The chemical problem at this site was to cover a largely nonpolar patch, where a beta strand runs beside a helix, while also finding partners for the strand's polar backbone and the charged residues at the rim. The target was an N-acetyltransferase from the Bacteroidota/Chlorobiota group, possibly a single domain of it, and the binder was a nanobody. All structures and outcomes were computed rather than measured, with each change judged by how a model rated the predicted interface.

Target sequence: MLDVIQRLNLTIFKEQRVINTFDRDDLLMLLAYIDERPVGFKIGYRESRFVFYSAKGGVLPDHRRRGVARHLLHVMIEHARRSGYVRFAYDTFPNKHPGMTVLGLQEGFRVTRADYNTAYKDYRLRFEKKL

Starting nanobody: QVQLVESGGGLVQAGGSLRLSCAASRRILIINAMAWFRQAPGKEREFVAKIEWFDGSTTYGDSVKGRFTISRDKGKNTVYLQMDSLKPEDTAVYYCAAAVGSYRSNSAEAFDYWGQGTQVTVSS

Here is the predicted structure of the unmutated complex.
């Protein structure tokens, strides 16, 4: 599973790193399949007792506009709700990844924080949704 | 919202065989594992078998190990349960289940989607 996610991540983001560590017992990893092929992933984990966090996700360029990202989001939200979390959150850099900004607003998320990230030299938005 | 549809249940004599099928009806499939559970009247739902979707690794309940085989056809989004050497105590409603997350639990709470069930009756 990890090697598939790493390959998808490299294709989608042109980066080797997926998340800081996979050594967590609270890690949720989702793979989306079309015609036996993994075409997208989403990774989340517990941020706090009440908040589930989506740390990374993406869809192969040749499979975009097919509802894969939205379906991955809905499945992760339902998992978080069933697991007892009361909020679902993610951060995005809208200048690099405008799709996650659009999807979040369309899906009823609210922007709760905006700040300049000095490590990435860009603005970061926090999106949250009550569960 | 994947729909799971079981088929292949029926009446069979002790010592006989049946093959159950469960089809997942979704073009975009988000899945980590599929499993079979069973429930006899007045009893709690019992884990039967699980298959990991990515690598095909299998796990069996103690009461069916060596007699039942779970398999999958990824092209058809289908799992199968081959049931051999059937006993009257295997009589139950058999449920197909799917999990989206990586769980090490074989309890029913670890599974997110459920079929409506198919009856298996083993006569003596």
């Amino acid at each position: 599973m990890l090697d598939v996610i790493q390959r998808l991540n490299l294709t989608i983001f042109k980066e080797q790193r997926v998340i800081n560590t996979f050594d967590r017992d609270d890690l949720l990893m989702l793979l989306a399949y079309i015609d036996e092929r993994p075409v997208g992933f989403k990774i989340g984990y517990r941020e706090s007792r009440f908040v589930f966090y989506s740390a990374k996700g993406g869809v192969l360029p040749d499979h975009r506009r097919r509802g894969v990202a939205r379906h991955l989001l809905h499945v992760m939200i339902e998992h978080a709700r069933r697991s007892g979390y009361v909020r679902f959150a993610y951060d995005t850099f809208p200048n690099k990844h405008p799709g996650m900004t659009v999807l979040g607003l369309q899906e009823g998320f609210r922007v709760t924080r905006a700040d300049y990230n000095t490590a990435y030299k860009d603005y970061r938005l926090r999106f949250e949704k009550k569960l | 919202q994947v729909q799971l549809v079981e088929s292949g249940g029926g009446l069979v004599q002790a010592g006989g065989s049946l093959r159950l099928s469960c089809a997942a009806s979704r073009r975009i499939l988000i899945i980590n594992a599929m499993a079979w559970f069973r429930q006899a009247p007045g009893k709690e739902r019992e884990f039967v078998a699980k298959i990991e979707w990515f690598d095909g690794s299998t796990t069996y309940g103690d009461s069916v190990k060596g007699r039942f085989t779970i398999s999958r056809d990824k092209g058809k989004n289908t799992v199968y349960l081959q049931m051999d050497s059937l006993k009257p105590e295997d009589t139950a409603v058999y449920y197909c289940a799917a999990a989206v997350g990586s769980y090490r639990s074989n309890s029913a709470e670890a599974f997110d989607y459920w079929g409506q069930g198919t009856q298996v009756t083993v006569s003596s």

Numbering ran sequentially along each chain, without an antibody scheme. At the start, the binder's CDR1 lay along the target's strand and reached the helix carrying His71 and Val75. CDR2 met the strand and the target's N-terminus, while CDR3 extended to the target's Arg82. Each round modified the baseline, the best design so far, and was compared with it.

Round 1 combined L29I in CDR1 with F54I in CDR2. The binder's Leu29 had made a backbone hydrogen bond with the target's Tyr33, and Phe54 had rested on the target's Met1 and Val4. The variant ranked worse. Ile29 kept the bond, but Ile54 reached only Met1, and the binder's Ile31 and Trp53 both left Tyr33. A new salt bridge from the binder's Arg27 to the target's Asp35 apparently did not make up for the lost packing.

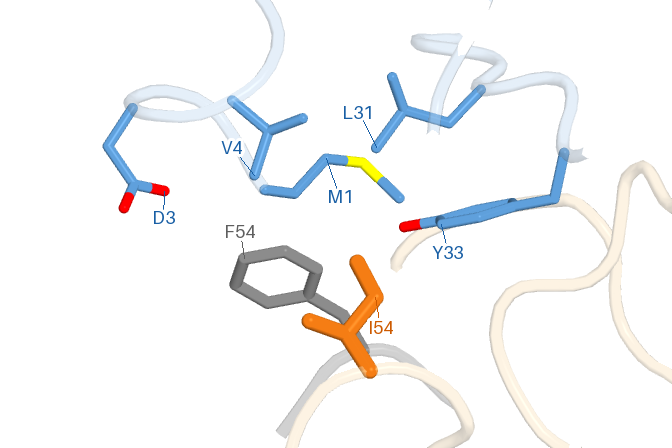
F54I is shown near the target's Met1, Val4 and Tyr33, with the old side chain gray, the new one orange and target residues blue. Throughout, dashed lines are the polar contacts of just the one model drawn; the text counts only contacts that most of the models share.

Round 2 lengthened two CDR3 side chains through V100L and D112E. Val100 had touched the target's Leu30 and Val75, and Asp112 had formed a salt bridge with its Arg82. This pair ranked below the baseline. Leu100 retained only Val75, Glu112 lay against Arg82 without the bridge, and the binder's Ile31 lost Tyr33. The extra length may have spoiled the fit at either position.

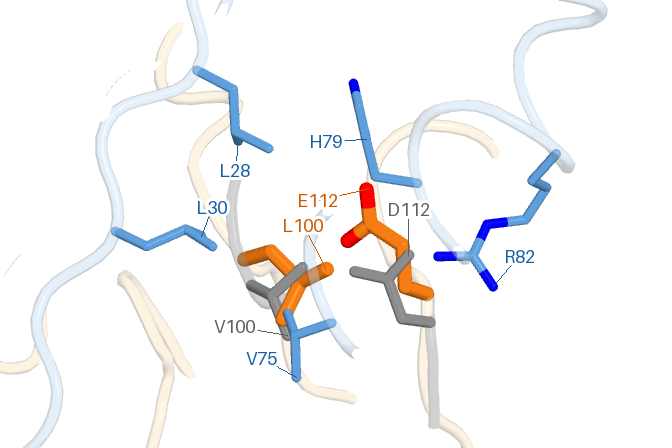
V100L and D112E are shown with the target's Leu30, Val75 and Arg82.

In round 3, I28Q replaced a CDR1 side chain that sat against the target's Ile34, Val68 and His71, while D112Q removed the charge facing Arg82. The result ranked far worse, and the model could not place the binder reliably. A polar amide in a greasy patch and the loss of an ion pair were both plausible causes.

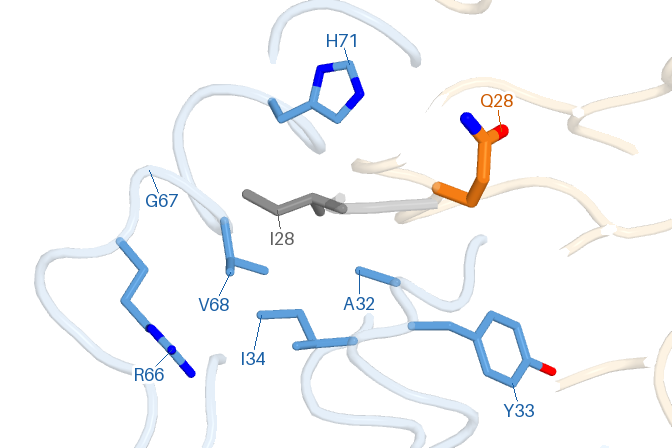
I28Q is laid onto the earlier design's pose, beside the target's Ile34, Val68 and His71.

Round 4 brought together I30L and Y103H. The binder's Ile30 had been nestled among the target's Leu30, Ala32, His71, Leu72 and Val75, whereas Tyr103 in CDR3 had no lasting contact. The design ranked far worse and had no dependable pose. Leucine is as greasy as isoleucine but branches differently, so pocket shape may have mattered, although Y103H could not be excluded.

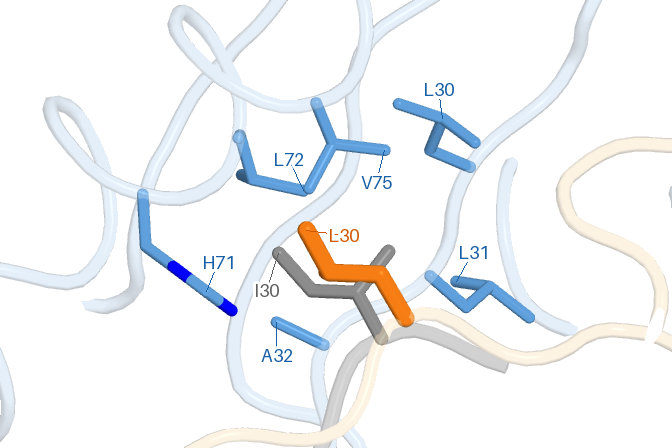
I30L is shown among the target's Leu30, Ala32, His71, Leu72 and Val75.

Round 5 made S102N and A110D, at CDR3 positions that had not consistently touched the target. The variant ranked better and became the baseline. Asn102 packed against the target's Met29 and hydrogen-bonded to the backbone of its Leu27 and Met29, while Asp110 made no stable contact. An amide suits exposed strand backbone, which made Asn102 the likelier contributor, but neither substitution was tested alone.

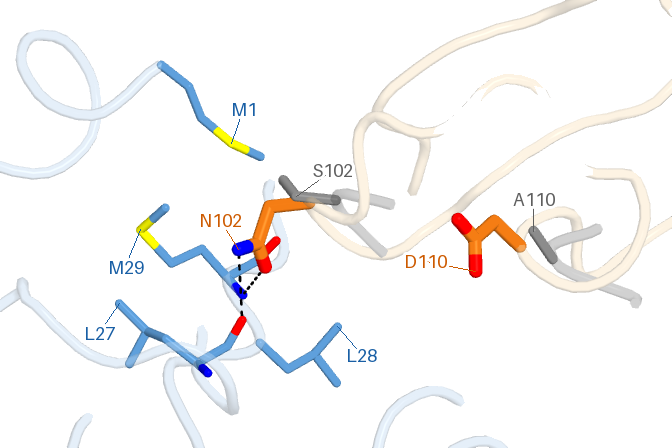
S102N and A110D are shown with the target's Leu27, Leu28 and Met29.

Round 6 tested E52L, at a CDR2 glutamate with no persistent target contact. It ranked better and was carried forward. Leu52 had no such contact either, but the interface shifted. The binder's Asn32 gained a hydrogen bond to the backbone of the target's Met29, and Tyr103 settled on the target's Met1. Meanwhile Phe54 left Val4, and Asn102 lost its bonds to the strand. The benefit was presumably indirect, perhaps from a change in how the loops packed together.

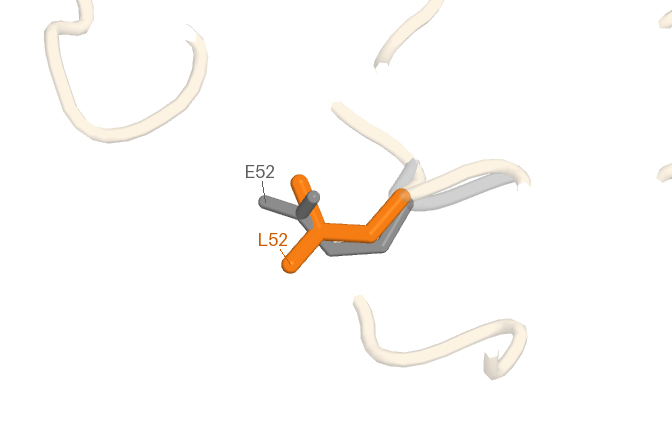
E52L is shown with no target residue close enough to be drawn.

Round 7 introduced V100S, where the binder's valine now leaned only on the target's Val75. The ranking was worse. Ser100 merely grazed the target's Met29, Leu30 and Val75. The binder's Asn102 recovered its hydrogen bonds, but the new contacts of Asn32 and Tyr103 vanished, as did a backbone hydrogen bond between Asp112 and the target's Arg82. In this setting, serine seemed to give up nonpolar contact without finding a polar partner.

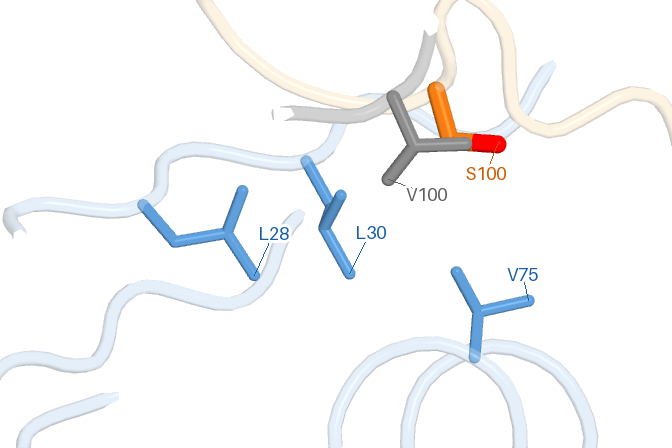
V100S is shown beside the target's Leu28, Leu30 and Val75.

Round 8 paired I28Y with W53L. The binder's Ile28 had lain against the target's Ile34, Val68 and His71, and Trp53 against its Tyr33. The variant ranked far worse, with no trustworthy placement. Tyrosine may have been too bulky for the first spot, or leucine too small to replace the aromatic contact at the second.

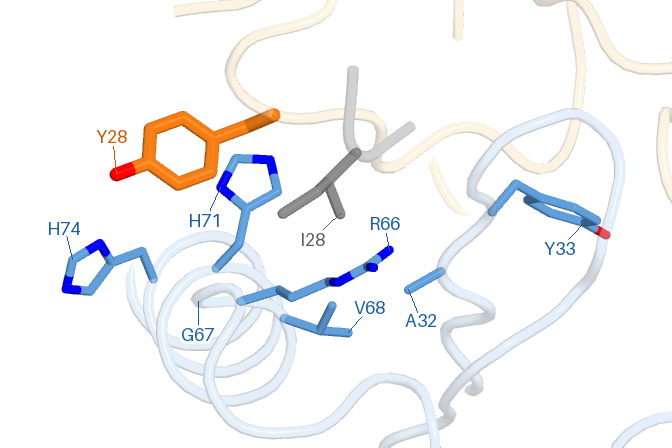
I28Y is laid onto the earlier design's pose, near the target's Val68 and His71.

Round 9 changed one CDR1 residue, R27V, removing a positive charge that had sat close to the target's equally positive Arg66. The design ranked far worse, and its pose became uncertain. The contacts did not explain this, since relieving repulsion would ordinarily help. Arg27 may have supported the loop's shape or offered access to the target's Asp35, as seen in round 1.

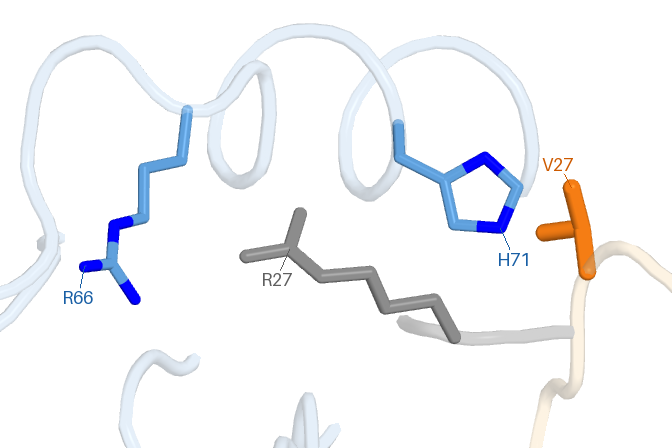
R27V is laid onto the earlier design's pose, with the target's Arg66 and His71.

Round 10 joined F54I to V100M, at binder positions then touching the target's Met1 and Val75, respectively. The ranking was essentially unchanged, and the baseline stayed. Ile54 met both Met1 and Val4, and Met100 kept Val75. The binder's Arg72 formed a salt bridge with the target's Glu36 as Lys74 left it, and Asn102 regained its strand bonds while Asn32 lost its bond to Met29 and Tyr103 left Met1. These exchanges appeared to balance. The tolerance of F54I here cast some suspicion on L29I in round 1, though the backgrounds differed.

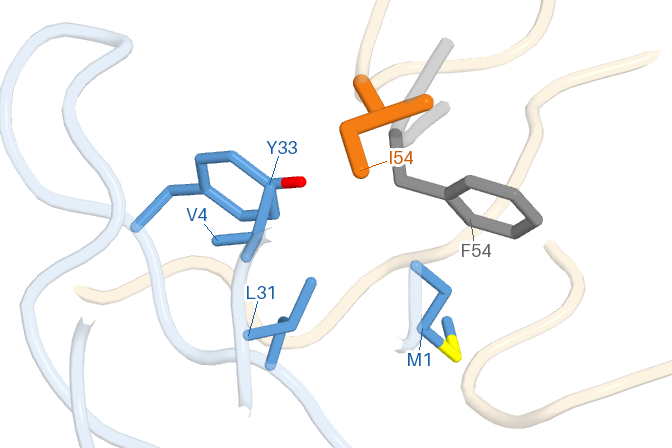
F54I is shown with the target's Met1, Val4, Leu31 and Tyr33.

Round 11 combined G56D, at a CDR2 glycine with no regular target contact, with V100S, again replacing the valine against the target's Val75. Together they ranked better, and both entered the baseline. Ser100 now hydrogen-bonded to the target's His79, although the binder's Asp112 lost its backbone bond to Arg82. Because V100S alone had ranked worse on the same baseline, G56D made the difference between the two variants. Asp56 had no steady contact itself, so it may have altered loop geometry enough for the serine to find a partner.

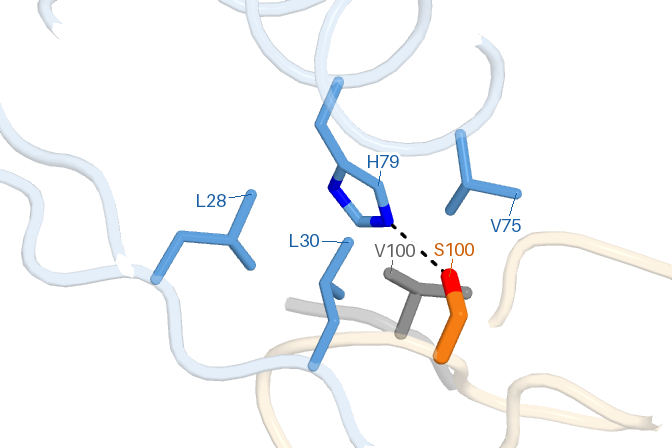
V100S is shown with the target's Leu30, Val75 and His79.

Round 12 examined I30H, at the CDR1 isoleucine enclosed by the target's Ala32, His71, Leu72 and Val75. It ranked far worse, leaving no credible pose. This single substitution showed that the position was sensitive, probably because a flat, polar ring fitted poorly into a mostly aliphatic pocket.

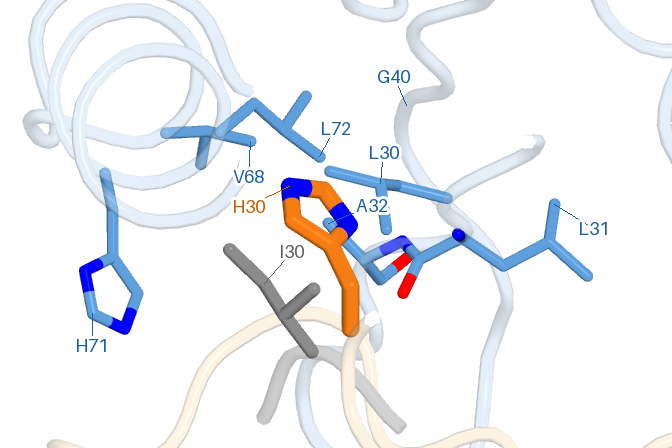
I30H is laid onto the earlier design's pose, among the target's Ala32, His71 and Leu72.

Round 13 coupled I28Y with G101W. The binder's Ile28 had been in contact with the target's Ile34 and Val68, while Gly101 in CDR3 only brushed its Leu28, Leu30 and His79. The pair ranked far worse, and the model found no convincing arrangement. Either large ring could have crowded the interface, and tryptophan also removed glycine's backbone freedom.

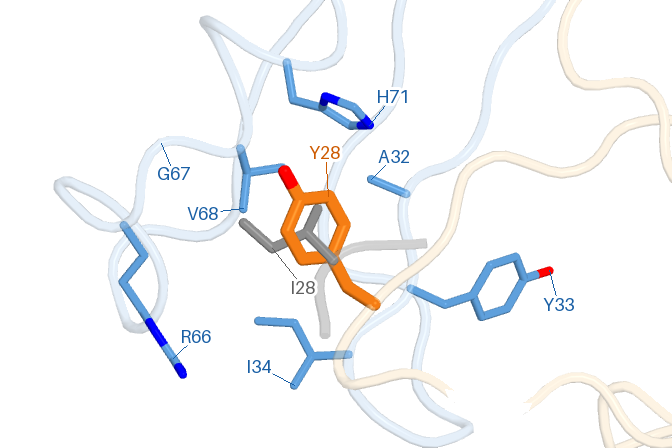
I28Y is shown near the target's Ile34, Val68 and His71.

Round 14 applied L29S and Y103I. The binder's Leu29 had bonded through its backbone to the target's Tyr33, and Tyr103 had covered the target's Met1. This design ranked far worse. Ser29 preserved the backbone bond and Asn102 regained one to the target's Leu27, but Ile103 lost Met1 and the binder's Arg26 came off the target's His71. The leucine side chain may have braced CDR1, though the lost tyrosine contact could also have been responsible.

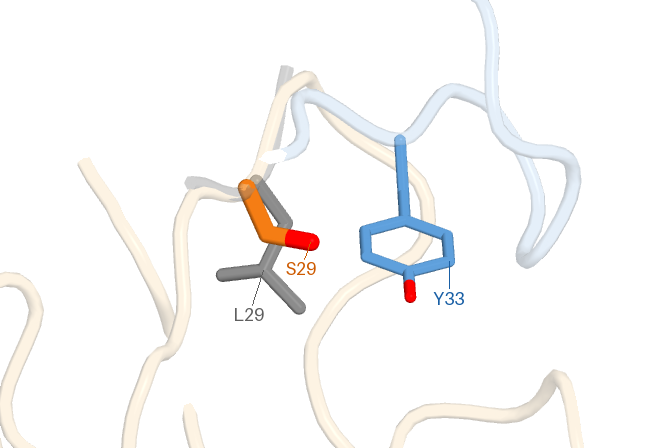
L29S is shown beside the target's Tyr33.

Round 15 made R26L and I30V, both in CDR1. Arg26 had rested on the target's His71, and Ile30 had filled the pocket between strand and helix. The ranking was far worse, and no pose was predicted with confidence. Valine may have left a cavity, but its effect could not be separated from the loss of the arginine.

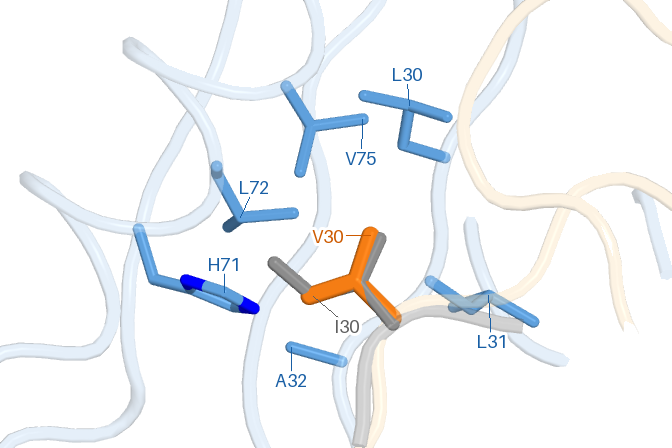
I30V is shown among the target's Ala32, His71, Leu72 and Val75.

Round 16 combined R27S, at the binder arginine near the target's Arg66, with G101N, at the glycine skimming the target's Leu28, Leu30 and His79. The variant ranked far worse. Ser27 made only glancing contact with the target's Tyr33, Ile34 and Asp35, while Asn101 packed against Leu28 and His79. Together with round 9, this suggested a role for Arg27, although replacing the glycine may also have hurt.

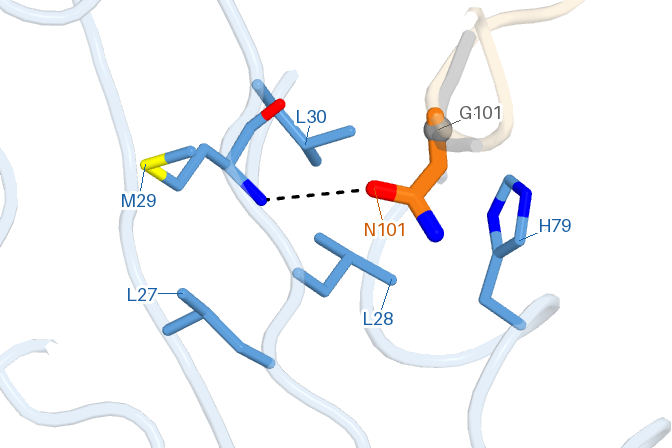
G101N is shown with the target's Leu28, Leu30 and His79.

The best design overall came from round 11 and carried E52L, G56D, V100S, S102N and A110D. It ranked far better than the start, and its predicted interface was confident.

Final sequence: QVQLVESGGGLVQAGGSLRLSCAASRRILIINAMAWFRQAPGKEREFVAKILWFDDSTTYGDSVKGRFTISRDKGKNTVYLQMDSLKPEDTAVYYCAAASGNYRSNSAEDFDYWGQGTQVTVSS

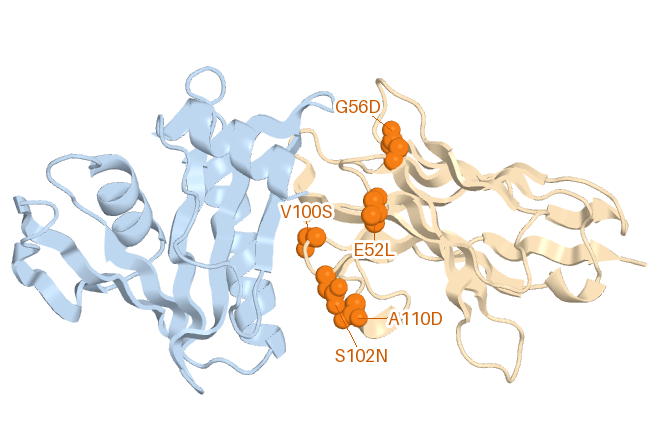
The whole final complex is shown with the target pale blue, the binder pale orange and the side chains that differ from the start as orange spheres.

For this target, the predictions favored an intact CDR1, with the binder's Ile30 in the pocket formed by the target's Ala32, His71, Leu72 and Val75, and Ile28 against its Ile34 and Val68. The binder's Leu29 and Ile31 paired through their backbones with the target's Tyr33 and Leu31, and Asn32 bonded to the backbone of the target's Met29. Around this core, the favored design placed nonpolar or aromatic binder side chains on the target's Tyr33 (Ile31 and Trp53) and Met1 (Phe54 and Tyr103), and kept Arg26 on the target's His71. At the polar end, the binder's Asp112 met the target's Arg82 and His79. Serine at binder position 100 also reached His79, but was favored only alongside Asp56, and Leu52 helped without any steady contact.

The predictions argued most directly against histidine at binder position 30 and valine at position 27, despite the like charge facing Arg27. Paired substitutions gave less certain grounds for avoiding polar or bulky residues at binder position 28, other aliphatic shapes at 30, larger residues at 101, and any replacement of Leu29, Tyr103 or Asp112.